The target was a DUF1877 family protein from Nocardia: MGTVVSFKRVSDAQLAQIVADPDQYWEVIDDPDSAEPSGYLDKAWSGLSDLLMSSGTGINLIADGELIDGSEDLFYWSSALVQRTAEKLRDTSFATLAAHHENASADDELDYLHEYYDVLMKFFGSAATVGSAAVMSMG

The starting binder was a nanobody, numbered here straight along its chain: QVQLQESGGGLVQAGGSLRLSCAASGSTDPIELGGWYRQAPGKQREFVAMSLNRRTDYAGSVKGRFTISRDNAKNTVYLQMNSLEPEDTAVYYCNVLLDSRLYWGQGTQVTVSA

Folding the sequences together gives this model.
């Protein structure tokens, strides 16, 4: 029940290190001086996935990435995929997504999902602007 | 220790049907996410179908022909494949999210002859 999803921007050099040894992922991406927006979605990924899947965006947070060989839970998002995803997110307001929420009486849940939708939009927008790829971890 | 057992693959003529099964053992918690991917020789592993909560999603190439389902009492994910085409030939892999970890099956071959 406590599965979290996180996106991290990766350089070509970082990606090469991760591909060579996926067990070093967390060490490779650890940069305390980074000014990049957080890609951490907490547990909101499940509800956001539901909204994105039901609203016709074409975004599937779980399926769109490519599994990195030798890992069970790291998925590569090419820079082209990052750019396409950022474009789709820019064109889709949370109000539009929230219209597909089956439990509309759960205002706290919608506020929680909205907070992390903004995180997602900001991460992808920033990564797309610099032309970066990303890695998604699920764990 | 969670383990996945895939079954139901094989050789079938175009237009035929197969049902793949992916049974998880070693946990009492229900499957949160179940999915199917496939990989043809020389190609990257590609998404086929997923079930998350009450939602399903499909790759465009299989939509309307394939159906993913789950039996939570058995911790099993299924892929019903109808109207099979030679382009569906691949090794099919299930994955499941269970006990806060993502597990992958070993793969089962599906071959669709013309």

The site spanned the target's helical residues W45, S46, D50, M53 and S54, strand residues F75 and M138, and several loops. The nanobody met it with all three CDRs and some framework. Every structure and outcome here is a model prediction, and experiments might show something different. Each trial changed the incumbent, the best design so far.

The first trial changed CDR2: L to F at position 52, R to G at 54 and T to K at 56. Predicted recognition of the target deteriorated sharply. L52 had rested on the target's W45, while the other two only grazed the target. No reliable pose emerged, and no single change could be blamed.

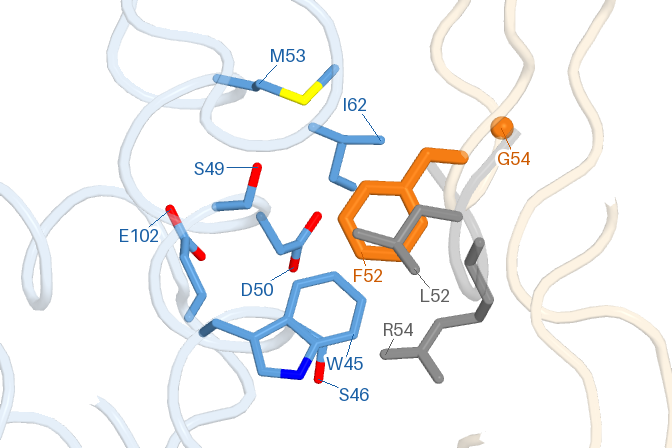
Positions 52 (L to F) and 54 (R to G) near the target's W45 and E102, with old side chains gray, new ones orange and target residues blue. The close-ups each come from a single predicted structure, whose polar contacts are dashed; the text follows the consensus of the predictions, so the two can differ.

Next, D to S at position 57 of CDR2 was predicted to make a poorer binder. Both side chains hydrogen-bonded to the target's N60, so the contacts did not explain the drop.

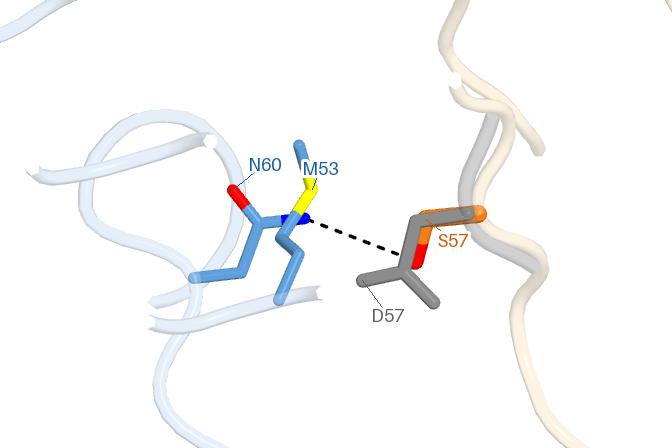
D to S at position 57, beside the target's M53 and N60.

With R to Y at position 54, D to Q at 57 and S to N at 100, modelled binding was worse than the incumbent's. Y54 found no lasting contact. Q57 kept the bond to the target's N60 and added packing on M53, while N100 in CDR3 bonded to the target's backbone at T3 as well as G2. Extra contacts did not guarantee a better design.

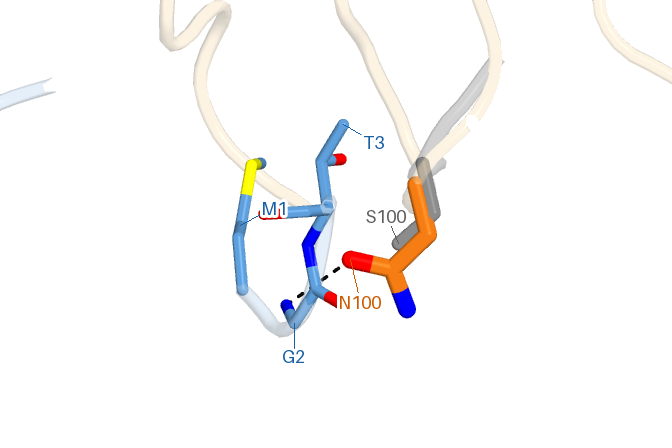
S to N at position 100, beside the target's M1, G2 and T3.

R to M at position 55 of CDR2 had essentially no predicted effect. Methionine gave up arginine's salt bridge to the target's E102 and its packing on D50, but still lay against M53 and S54. The charge appeared dispensable here, and the incumbent stayed.

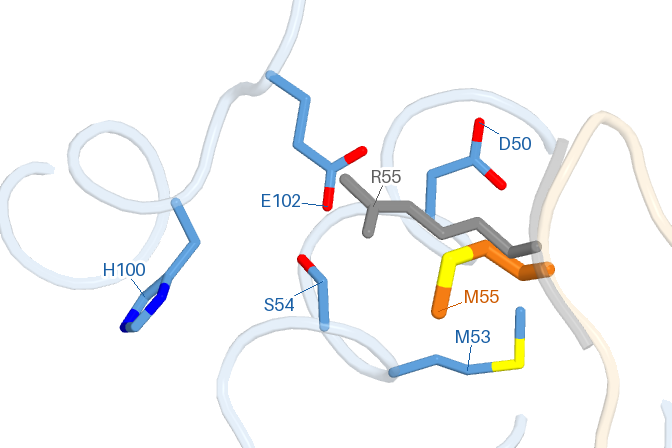
R to M at position 55, with the target's D50, M53, S54 and E102.

The fifth variant combined T to S at position 56, D to Y at 57 and R to N at 101. It was predicted to be much the stronger binder and became the incumbent. Neither S56 nor N101 held a steady contact. Y57 traded the bond to the target's N60 for one to D50 and packed on D50 and M53, while the binder's N53 gained a bond to the target's S46 backbone. Tyrosine offers both a broad ring and a hydrogen-bond donor, a plausible match for a methionine beside an aspartate, though this trial could not divide the credit.

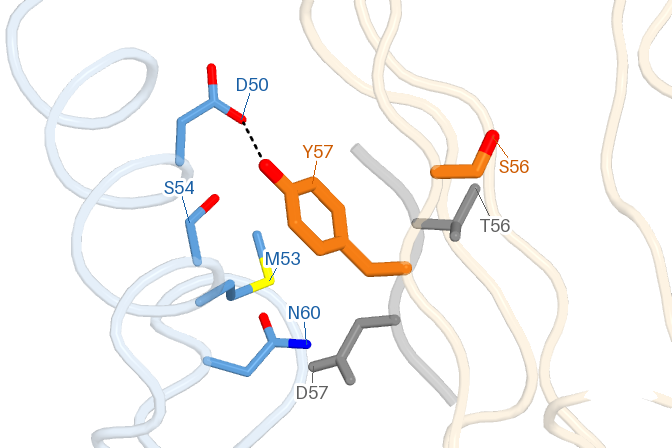
D to Y at position 57 and T to S at 56, near the target's D50, M53 and N60.

Then came L to A at position 102 of CDR3. The computed verdict was a heavy loss. Leucine had packed against the target's F75, and the alanine variant had no dependable pose. A methyl group was probably too small to cover that hydrophobic surface.

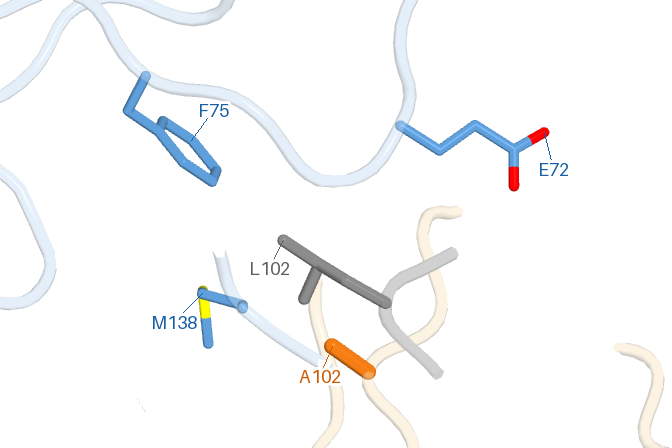
L to A at position 102, with the target's E72, F75 and M138.

On changing Y to E at position 57, predicted recognition fell steeply, and no convincing pose remained. Glutamate removed the ring that had lain on the target's M53 and would have brought a negative charge near D50, both likely costs.

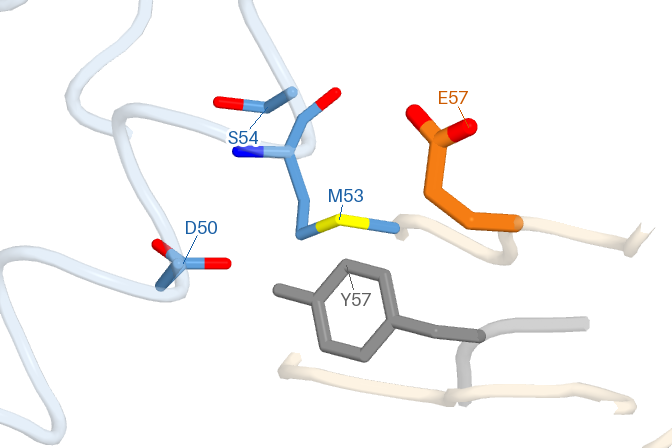
Y to E at position 57, facing the target's D50, M53 and S54.

L to Q at position 33, Y to L at 57 and L to N at 97 were together predicted to leave a far poorer binder. L33 in CDR1 had packed on the target's W45 and I62, and L97 in CDR3 on T3 and W45. Making both polar may have weakened that hydrophobic cover, but the tyrosine went too, and the pose was too uncertain to say more.

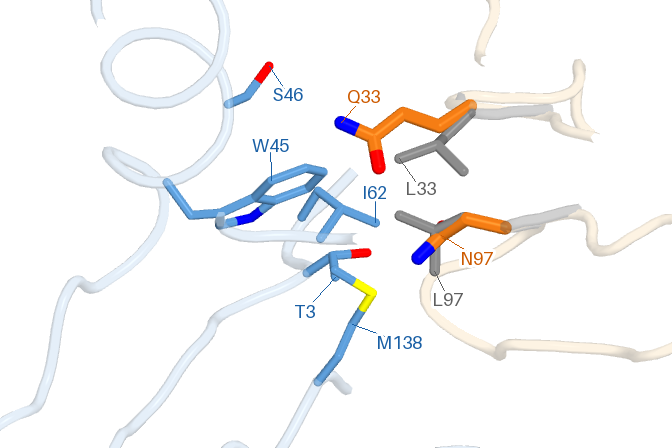
L to Q at position 33 and L to N at 97, laid onto the earlier pose near the target's T3, W45 and I62.

With N to Y at position 53 of CDR2, the target was engaged far worse in the model. Asparagine had hydrogen-bonded to the target's S46 and D50, whereas tyrosine only packed on D50. The binder's E32 and L33 also lost touch with the target's W45, suggesting that the ring both broke a compact polar network and displaced CDR1.

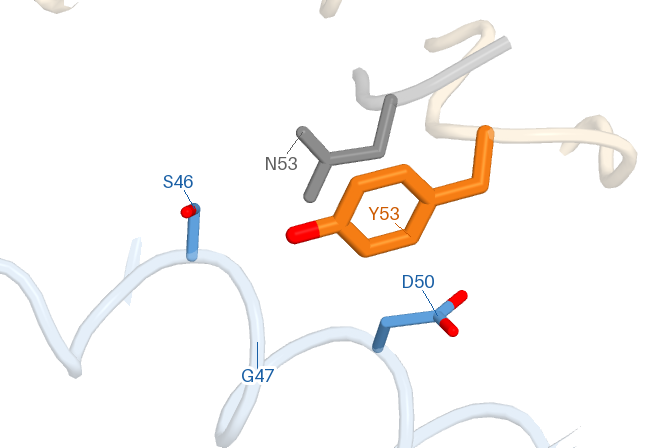
N to Y at position 53, with the target's S46, G47 and D50.

The predicted effect of N to A at position 53, L to N at 97 and L to D at 102 was strongly unfavorable. The nanobody took a different pose, with A53 just brushing the target's G2 and G139, N97 against its Y40, and D102 without a stable partner. Losing hydrogen bonds and hydrophobic packing together probably undid the original fit.

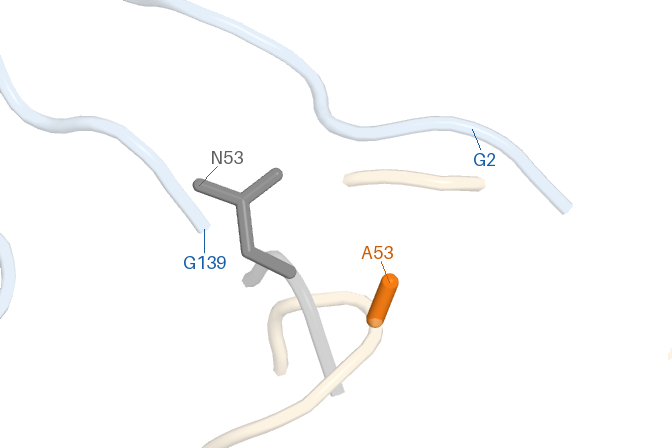
N to A at position 53, with the old binder laid onto the new pose near the target's G2 and G139.

The variant with Y to H at position 57 was predicted to be a much weaker binder. Histidine still bonded to the target's D50 and touched M53, but no longer packed on D50, and the binder's E32 left the target's W45. The drop was large for such similar contacts, so tyrosine's greater size may have mattered.

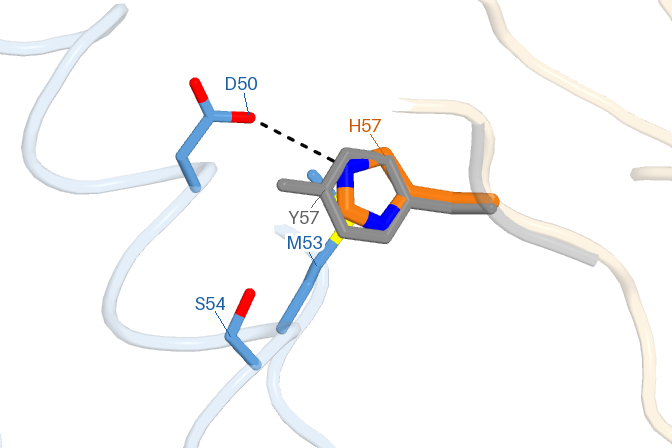
Y to H at position 57, beside the target's D50, M53 and S54.

For Y to K at position 103 of CDR3, the computed verdict was a gain, and this became the incumbent. Tyrosine had made no lasting contact. Lysine formed a salt bridge with the target's E72, and the neighboring L102 added packing on the target's D73. A flexible, positive side chain seemed well suited to this acidic loop.

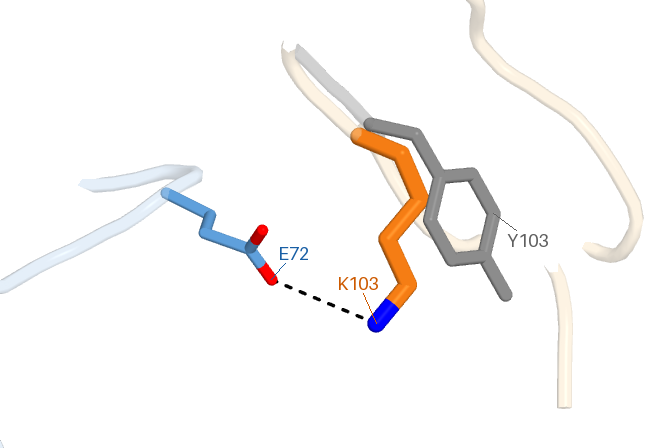
Y to K at position 103, with the target's E72.

When R to F was tried at position 55, predicted recognition declined. Phenylalanine swapped the salt bridge with the target's E102 for packing on D50, and the binder's N53 lost its bond to the target's S46 backbone. Since methionine had been tolerated in an earlier design, the rigid ring may have mattered more than the missing charge.

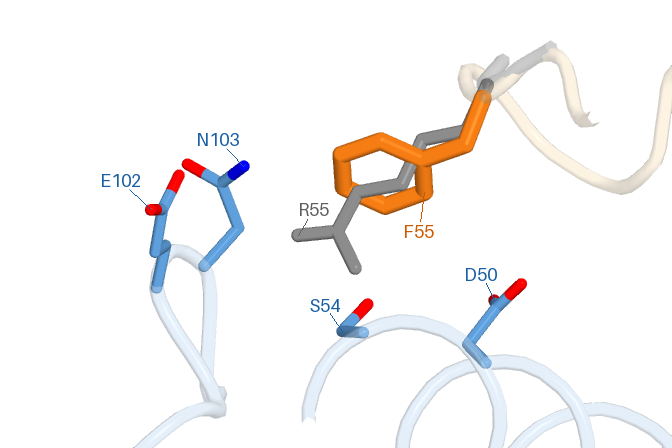
R to F at position 55, near the target's D50, S54 and E102.

E to T at position 32, M to Y at 50 and N to Y at 53 were predicted to give a far poorer binder. T32 lost glutamate's contacts with the target's T3 and W45. Y50 kept the target's I62 but exchanged M53 for N60, and Y53 bonded to S46 but not D50. The binder's L52 also left the target's W45. Tyrosine at 53 had already been costly alone, so the other two changes could not be judged.

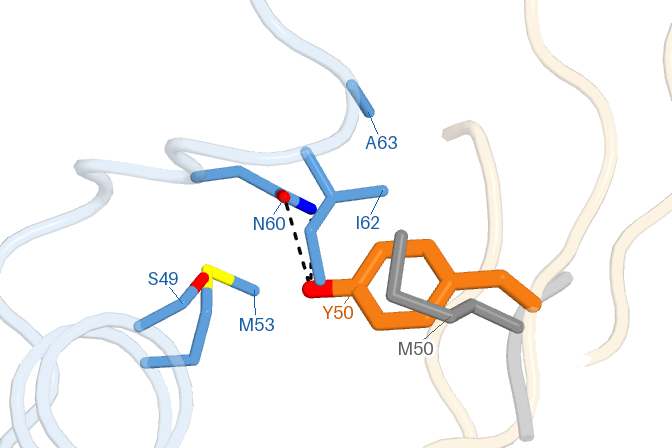
M to Y at position 50, among the target's M53, N60, I62 and A63.

With L to Q at position 33, R to G at 55 and Y to K at 57, modelled binding was far worse, with no trustworthy pose. The old side chains had contacted the target's I62, E102, and D50 and M53, respectively. Lysine might have paired with D50, but it did not rescue this combination.

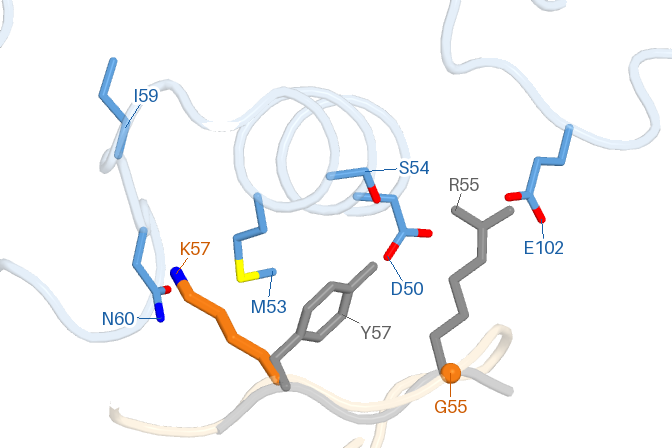
Y to K at position 57 and R to G at 55, laid onto the earlier pose near the target's D50, M53 and E102.

The best design carried T to S at position 56, D to Y at 57, R to N at 101 and Y to K at 103. It had a confidently modelled interface and was predicted to bind far better than the start: QVQLQESGGGLVQAGGSLRLSCAASGSTDPIELGGWYRQAPGKQREFVAMSLNRRSYYAGSVKGRFTISRDNAKNTVYLQMNSLEPEDTAVYYCNVLLDSNLKWGQGTQVTVSA

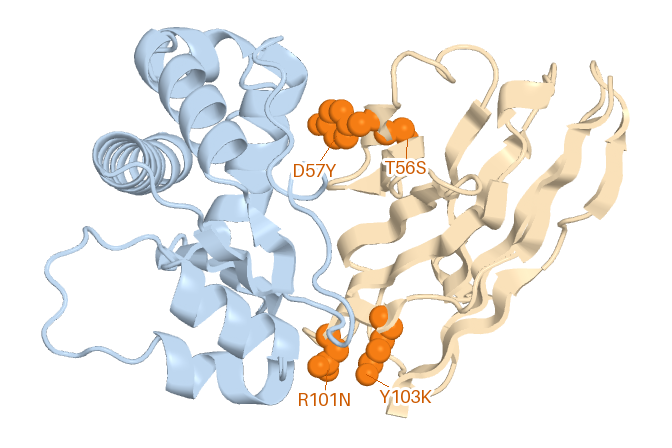
The final complex, with the target pale blue, the binder pale orange and the side chains that differ from the start as orange spheres.

The predictions favored a binder with tyrosine at 57 against the target's D50 and M53, a compact asparagine at 53 bonding to S46 and D50, leucine at 102 on F75, and lysine at 103 paired with E72. The binder's leucines at 33, 52 and 97 covered the target's I62 and W45, and framework W104 lay on L67, E72 and F75, though none was tested alone. Position 55 appeared to need flexibility more than charge. The changes to avoid, by these predictions, were glutamate or histidine in place of the tyrosine at 57, bulky rings at 53 or 55, and shrinking the leucine at 102.